The target is a DUF2513 domain-containing protein from Lactobacillaceae, possibly a single domain of the full protein.

Target sequence: MKLNYEALRQVMIEMQNQPLRPKQSTIVNNVVKKGFSRSDAIYSLKQAIDGGLIDGSVEADFSNTYYFDLHDITPAGHQFIDSILEDTYWNKVKKVLKEEGIPITVPSITRTIAKIFL

Starting antibody Fv: VH: EVTLKESGPALVKPTQTLTLTCTFSGFSLTTGDNGVGWIRQPPGKALEWLANIYYDDRKFYNPSLKNRLTISKDTSKNQVVLTMTNMDPVDTATYYCARLFGPLLDVWGQGTMVTVSS VL: DIQMTQSPSSLSASVGDRVTITCLASEDIDIRLAWYQQKPGKAPKLLIYAADSLFSGVPSRFSGSGSGTDYTLTISSLQPEDFATYYCQQLDDTPYTFGGGTKVEIK

Co-folded model of the target and the binder:
């Protein structure tokens, strides 16, 4: 499944808006209310954990339904959020990713952010 | 074939510490997203989740009991140990261990009855 | 804590009947729900996971449905071996709470 980077942005914003140890269903539902599919919200949350932006864990069952234990945003996650909250910076990041054909992953977005701000 | 068996004392006095051992076969806590969970059931009442431990030593406790519960594993012996302090007659129950795949309790032991009485 | 309200607490039905058991979660658990069957004096057995997915070896007369807070276990044609107590469990957040159980008795 391809990462939806707008859903990833919204997941990180929602994590910032919640107290410590937020429930996965609260995060997912609030992202869905912003117009994203539930599957994109869940996948973005998984990728944020795997990519080191969120401190937490994820388990899967036999149907690949994911079960999250969410703790907090990591230092790298806060840095990510700071770089993407301003729409002009976010639009610049997206433009670089699209025009250079960069595969959309948490590491590639993070490297692109770093390139833009050097 | 996956099997689990609970062992421990049948009778415990109030204030004593209960130690239960789950001995399992047919899977290992060294690989794959495996774990062991503990559940109890008072006579004639509903099931109550106690604690989970995963292959990577992540531990999850029922918050109402977390000051009383300790879960640990010995992967070389295929054993998981649950310790519950300050036992009280209301803790009288059948105690089960079960294999976790993700959060699912897919194979259960036969259970061991623990009575807490003077 | 997420509370699971299971209904009915008991029911009697005849072999061949369609049986429906419900669980209501106190908050959205987004399909993170399992169903278990427990016969007297025995450990529970997993029937359904992720609200609607049938566990390996479970007869196809068992099915699950639901979303959000409302979940249902259905036995399409009750068999004599289905006489048991059924429990739901939410797996969205700790403590992973169970419903109070539904005892199914055969007339």
């Amino acid at each position: 499944m391809k990462l939806n980077y707008e859903a990833l942005r919204q997941v990180m914003i929602e994590m910032q808006n919640q107290p410590l140890r937020p429930k996965q269903s609260t995060i997912v539902n609030n992202v869905v209310k912003k117009g994203f599919s539930r599957s994109d919200a869940i996948y973005s949350l998984k990728q944020a954990i795997d990519g080191g932006l969120i401190d937490g864990s994820v388990e899967a069952d036999f149907s690949n339904t994911y079960y999250f234990d969410l703790h907090d945003i990591t230092p790298a996650g806060h840095q990510f959020i700071d770089s993407i909250l301003e729409d002009t910076y976010w639009n610049k990041v997206k433009k670089v990713l699209k025009e250079e054909g960069i595969p959309i992953t948490v590491p590639s977005i993070t490297r692109t952010i770093a390139k833009i701000f050097l | 074939e996956v099997t689990l068996k609970e062992s421990g004392p049948a009778l415990v006095k109030p204030t004593q510490t209960l130690t239960l051992t789950c001995t399992f076969s047919g899977f290992s806590l060294t690989t794959g997203d495996n774990g062991v969970g503990w559940i109890r059931q008072p006579p004639g009442k509903a099931l109550e989740w106690l604690a989970n431990i995963y292959y990577d030593d992540r531990k999850f406790y029922n918050p109402s009991l977390k000051n009383r519960l300790t879960i640990s594993k010995d992967t070389s012996k295929n054993q998981v140990v649950l310790t519950m302090t300050n036992m009280d007659p209301v803790d009288t129950a059948t105690y089960y261990c079960a294999r976790l795949f993700g959060p699912l309790l897919d194979v259960w032991g036969q259970g061991t009855m623990v009575t807490v009485s003077s | 804590d997420i509370q699971m309200t299971q209904s009915p607490s008991s029911l009697s039905a005849s072999v061949g009947d369609r049986v429906t058991i419900t669980c209501l979660a106190s908050e959205d658990i987004d399909i993170r729900l399992a169903w278990y069957q427990q016969k007297p004096g025995k450990a529970p057995k997993l029937l359904i996971y992720a609200a609607d997915s049938l566990f390996s070896g479970v007869p196809s007369r068992f099915s699950g449905s639901g979303s959000g807070t409302d979940y249902t276990l259905t036995i399409s044609s009750l068999q004599p071996e289905d006489f048991a107590t059924y429990y739901c469990q939410q797996l969205d957040d700790t403590p992973y709470t169970f419903g109070g159980g539904t005892k199914v008795e055969i007339k």

The site centred on two strands, S57 to D61 and T65 to D69, joined by a loop bearing F62 and S63. K23 and the helical residues Q24, S25, N29, R38 and I42 completed it. Binder residues carry H: for heavy or L: for light, target residues have no prefix, and numbering is sequential along each chain.

All structures and binding effects here came from computation, not experiment. Each variant was made from the best design so far, the reference, and compared with it.

## Variant 1: H:101

The mutation was F to L at position H:101 in CDR-H3, where the ring lay against D61 and F62. It yielded a tighter predicted binder, which became the reference. Leucine kept the F62 contact, so a smaller aliphatic group probably fitted better beside this loop.

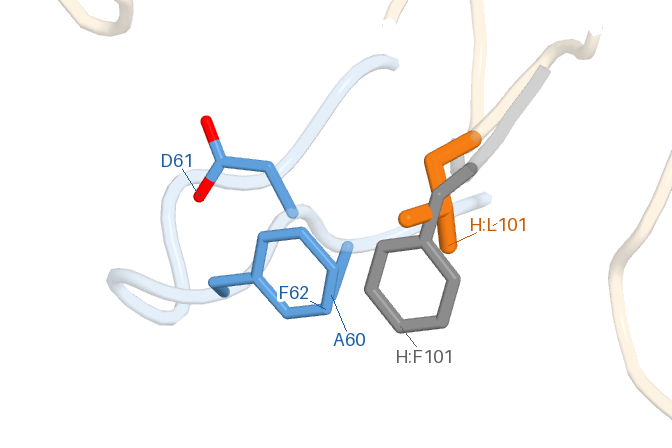
F to L at H:101, with the old side chain gray, the new one orange and target residues A60, D61 and F62 blue. Only one of the repeated predictions is pictured each time, with dashes for its possible hydrogen bonds; the discussion ignores those that don't recur across predictions.

## Variant 2: H:58

R to H at position H:58 replaced a CDR-H2 arginine that hydrogen-bonded to S57 and formed a salt bridge with E59. The modelled complex weakened, and arginine stayed. Histidine only grazed S57, presumably lacking the reach and charge to engage E59.

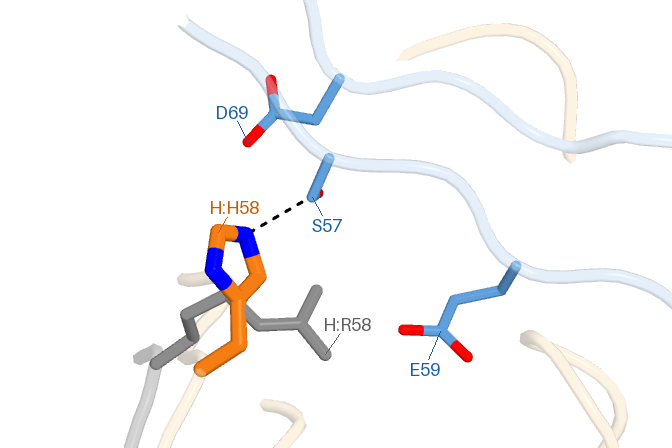
R to H at H:58, with S57, E59 and D69.

## Variant 3: H:104

L to G at position H:104 removed a CDR-H3 side chain that now only brushed D61. This was expected to weaken binding greatly and was dropped. No reliable pose emerged. So slight a contact hardly explained the loss; leucine may have supported the loop's shape.

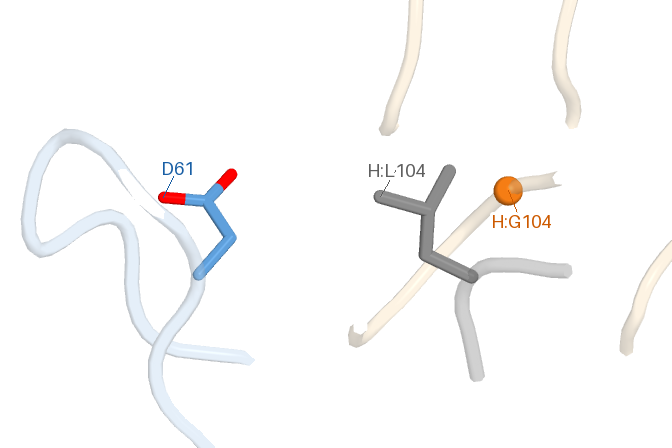
L to G at H:104, with D61.

## Variant 4: L:32

R to Y at position L:32 changed a CDR-L1 residue that rested on Q24 and Y67 and hydrogen-bonded to the Y66 backbone. It yielded a binder predicted to match the reference, which was retained. Tyrosine preserved those contacts and bonded to Q24, while gains and losses elsewhere may have cancelled out.

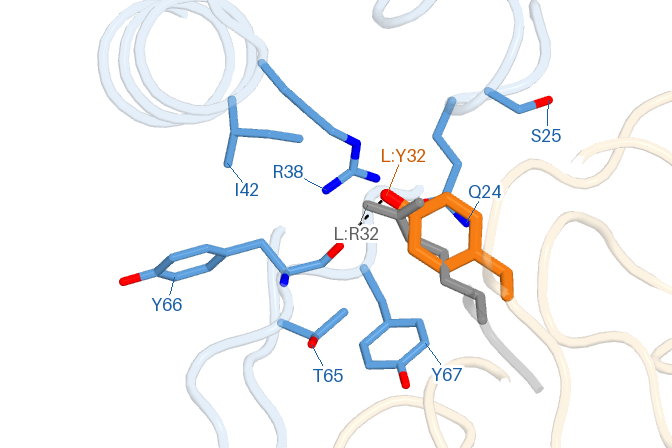
R to Y at L:32, with Q24, Y66 and Y67.

## Variant 5: L:28 and L:53

D to S at position L:28 came with S to N at position L:53. The aspartate bonded to N29 and, through its backbone, to S25; the serine skimmed S63. Owing to the pair, the modelled complex strengthened, and both were kept. L:S28 lost those bonds and L:N53 remained marginal, so the contacts explained neither the gain nor which mutation supplied it.

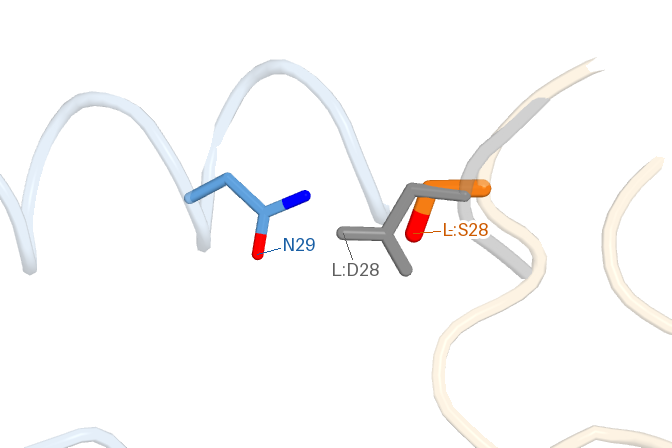
D to S at L:28, with N29.

## Variant 6: L:49 and L:92

Y to K at position L:49 was paired with D to S at position L:92. The framework tyrosine covered D61, F62 and S63, and the CDR-L3 aspartate hydrogen-bonded to Q24 and S25. The pair was expected to weaken binding severely and was discarded. The binder could not be placed reliably. Losing either the ring's packing or the carboxylate's bonds could have been responsible.

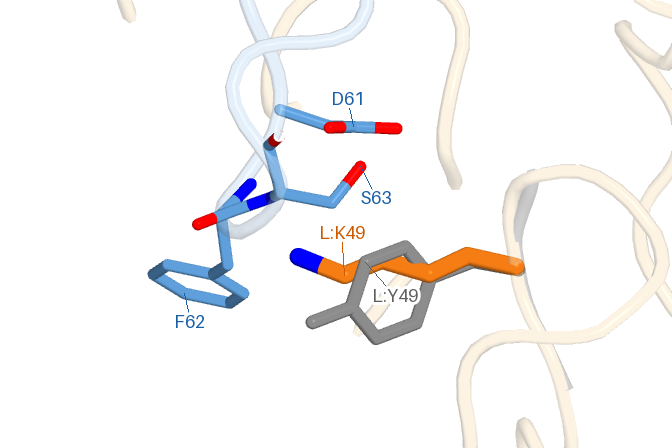
Y to K at L:49, laid onto the earlier design's pose, with D61, F62 and S63.

## Variant 7: L:28

S to K at position L:28 replaced a serine in glancing contact with S25 and N29. It yielded a looser predicted binder, so serine stayed. Lysine engaged them no better. The contacts gave no clear cause, though a small neutral residue may have suited this spot better than either charge.

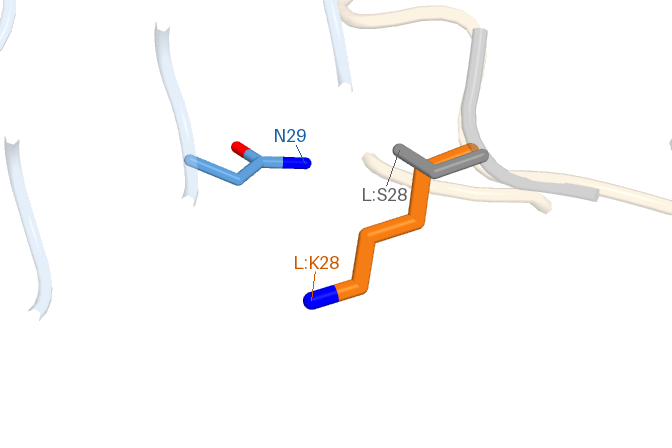
S to K at L:28, with N29.

## Variant 8: H:60 and L:32

F to H at position H:60 accompanied R to Y at position L:32. The phenylalanine leaned on D69; the arginine contacted Q24, Y67 and the Y66 backbone. With both mutations the computed complex strengthened, giving a new reference.

Histidine hydrogen-bonded to D69, which also gained a salt bridge from H:R58. Tyrosine kept the arginine's contacts and added S25. A polar ring plausibly suited the D69 carboxylate better, but this variant alone could not divide the credit.

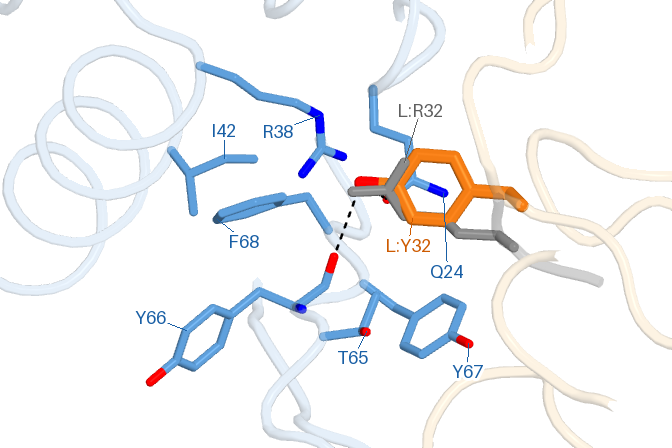
R to Y at L:32, with Q24, Y66, Y67 and F68.

## Variant 9: L:31 and L:53

I to W at position L:31 came with N to V at position L:53. The isoleucine lay against R38, and the asparagine grazed S63 and T65. Together they yielded a far looser predicted binder and were dropped. Tryptophan still met R38, valine made no lasting contact, and the H:R58 bridge to D69 disappeared along with some F62 packing. The bulky indole may have shifted the binder, although its effect was not isolated.

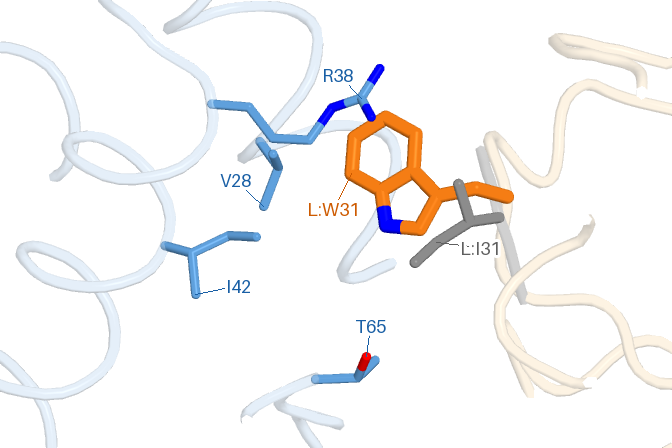
I to W at L:31, with V28, R38, I42 and T65.

## Variant 10: H:101

L to F at position H:101 restored the starting residue where leucine touched F62. The modelled complex weakened, so leucine remained. Phenylalanine reached A60, D61 and F62, but the links from H:R58 to D69 and L:Y49 to S63 were lost. Extra local contact apparently came at the expense of fit elsewhere.

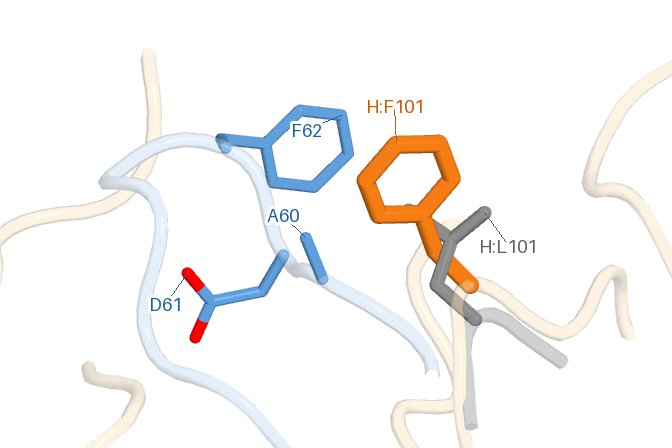
L to F at H:101, with A60, D61 and F62.

## Variant 11: H:60 and L:91

H to F at position H:60 was combined with L to N at position L:91. The histidine bonded to D69; the leucine rested on Y67 and made a backbone bond to Q24. The combination was expected to weaken binding and was not kept. Asparagine preserved the leucine's contacts, but D69 lost its hydrogen bond and salt bridge. That loss, or a more polar neighbour for Y67, could have accounted for the result.

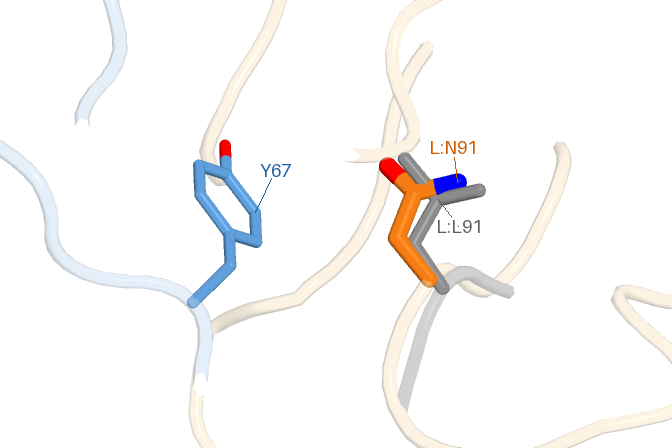
L to N at L:91, with Y67.

## Variant 12: H:104 and L:30

L to Y at position H:104 joined D to W at position L:30. The leucine brushed D61, while the aspartate touched S25 and paired with the charge of R38. They yielded a much looser predicted binder with no dependable pose, and the reference stood. Crowding by either ring, or removal of the salt bridge, was a plausible cause.

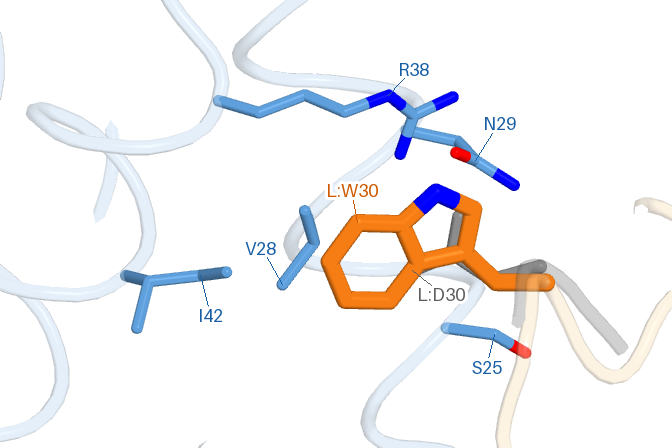
D to W at L:30, with S25, N29 and R38.

## Variant 13: L:31

I to E at position L:31 put an acid where isoleucine lay against R38. The computed complex weakened sharply, and isoleucine stayed. Glutamate found no steady partner despite the nearby arginine, and bonds to D69 and S63 were lost elsewhere. The position seemed to need nonpolar packing more than a complementary charge.

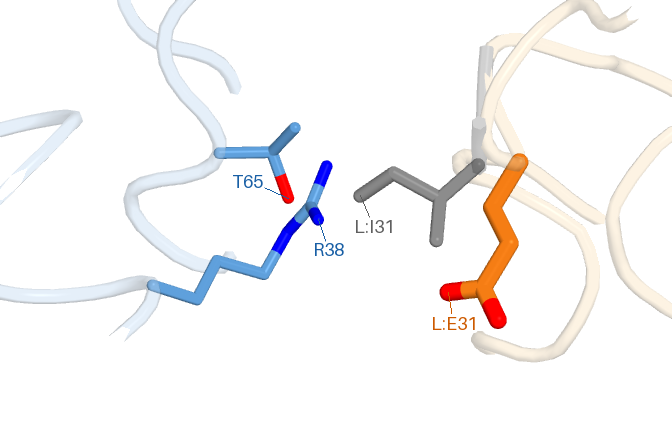
I to E at L:31, with R38 and T65.

## Variant 14: H:104 and L:32

L to Y at position H:104, beside D61, came with Y to F at position L:32, where tyrosine touched S25 and Y67 and bonded to Q24 and the Y66 backbone. The pair was expected to weaken binding greatly and was set aside. No pose could be trusted. The missing hydroxyl may have mattered, but every variant that replaced H:L104 had fared similarly.

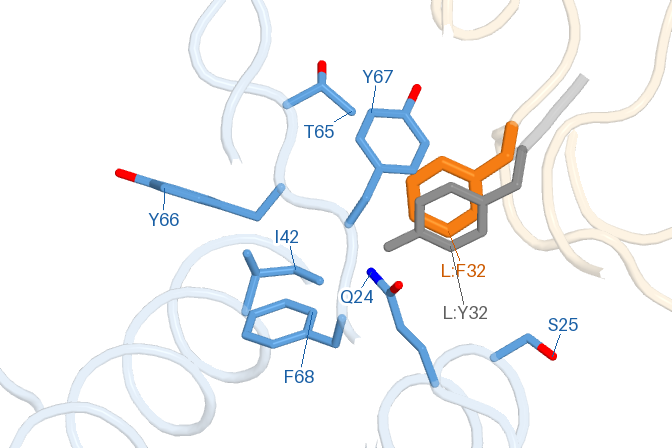
Y to F at L:32, with Q24, S25, Y66 and Y67.

## Variant 15: H:32

G to K at position H:32 added a side chain at a CDR-H1 site with no stable target contact. It yielded a tighter predicted binder and was carried forward. Lysine bonded to the V58 backbone, H:D33 bonded to the A60 backbone, and H:Y55 settled against E59. H:D56 also approached the like-charged E59, a repulsion the added positive charge may have eased.

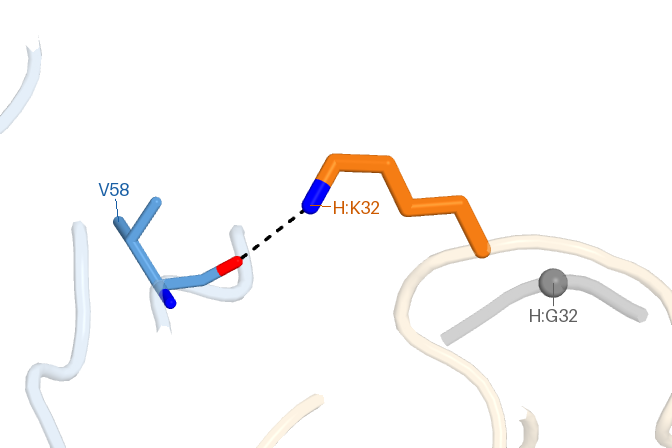
G to K at H:32, with V58.

## Variant 16: L:28 and L:32

S to D at position L:28 and Y to R at position L:32 restored two starting residues. The serine's backbone bonded to K23, and the tyrosine contacted Q24, S25, Y66 and Y67. The modelled complex weakened, and neither was kept. Aspartate regained its bonds to S25 and N29, but arginine missed S25, and CDR-H1 lost its bonds to V58 and A60. These losses probably outweighed the gains.

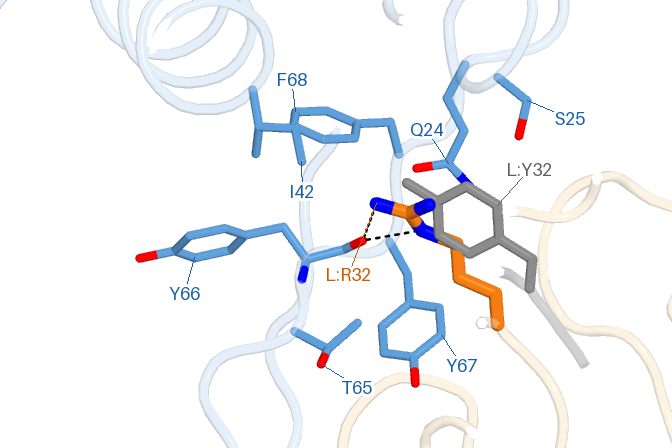
Y to R at L:32, with Q24, S25, Y66 and Y67.

## Variant 17: L:32

Y to R at position L:32 was then made alone, replacing the same ring against Q24, S25, Y66 and Y67. It was expected to weaken binding, so tyrosine stayed. Again the S25 packing and the CDR-H1 bonds vanished. Tyrosine had been neutral in variant 4, so its advantage seemed to depend on the other mutations, perhaps through an orientation that let the heavy chain engage.

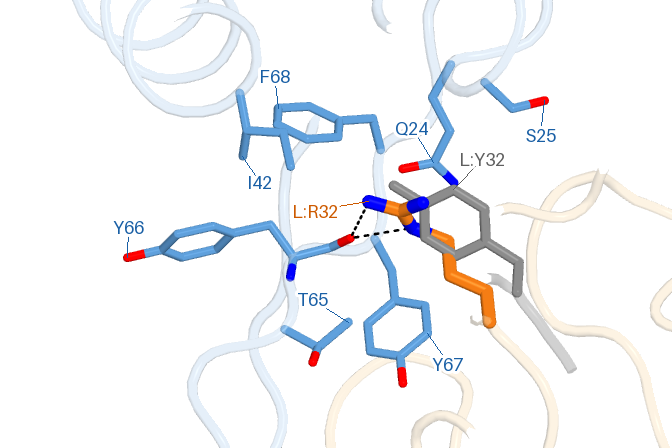
Y to R at L:32, with Q24, S25, Y66 and Y67.

## The best design and what the target favored

Variant 15 was the best overall, with a confidently modelled interface and far better predicted binding than the start. It carried H:K32, H:H60, H:L101, L:S28, L:Y32 and L:N53.

Final sequence: VH: EVTLKESGPALVKPTQTLTLTCTFSGFSLTTKDNGVGWIRQPPGKALEWLANIYYDDRKHYNPSLKNRLTISKDTSKNQVVLTMTNMDPVDTATYYCARLLGPLLDVWGQGTMVTVSS VL: DIQMTQSPSSLSASVGDRVTITCLASESIDIYLAWYQQKPGKAPKLLIYAADNLFSGVPSRFSGSGSGTDYTLTISSLQPEDFATYYCQQLDDTPYTFGGGTKVEIK

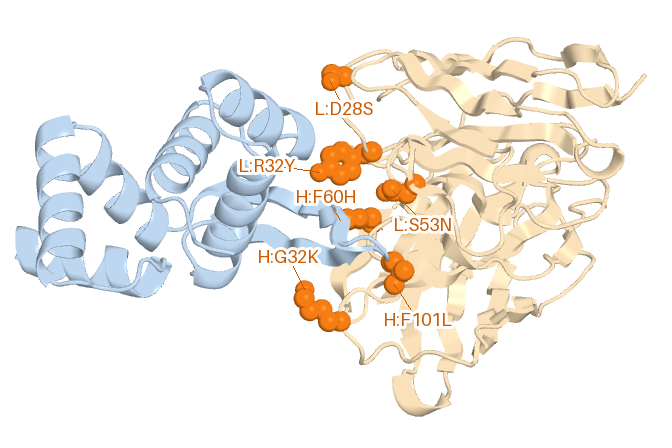
The final complex, with the target pale blue, the binder pale orange and side chains that differ from the start as orange spheres.

Along the acidic strands, the predictions favored long cationic side chains: lysine at H:32 reaching the V58 backbone and arginine at H:58 bridging E59 and D69. Around F62 they favored leucine at H:101, with L:Y49 and L:F55 supplying aromatic packing. Toward the helices they favored tyrosine at L:32 and a moderately sized hydrophobic residue at L:31, while acids at L:30 and L:92 met R38 and K23. Histidine at H:60 and asparagine at L:53 offered hydrogen bonds, though both were tested only in pairs, and serine suited L:28.

The predictions argued against phenylalanine at H:101, histidine at H:58, lysine at L:28 and especially glutamate at L:31. Variants that put tryptophan at L:30 or L:31, or replaced L:Y49 and L:D92 together, also fared very poorly, though no single mutation could be blamed. Finally, the predictions favored keeping leucine at H:104, however little of the target it touched.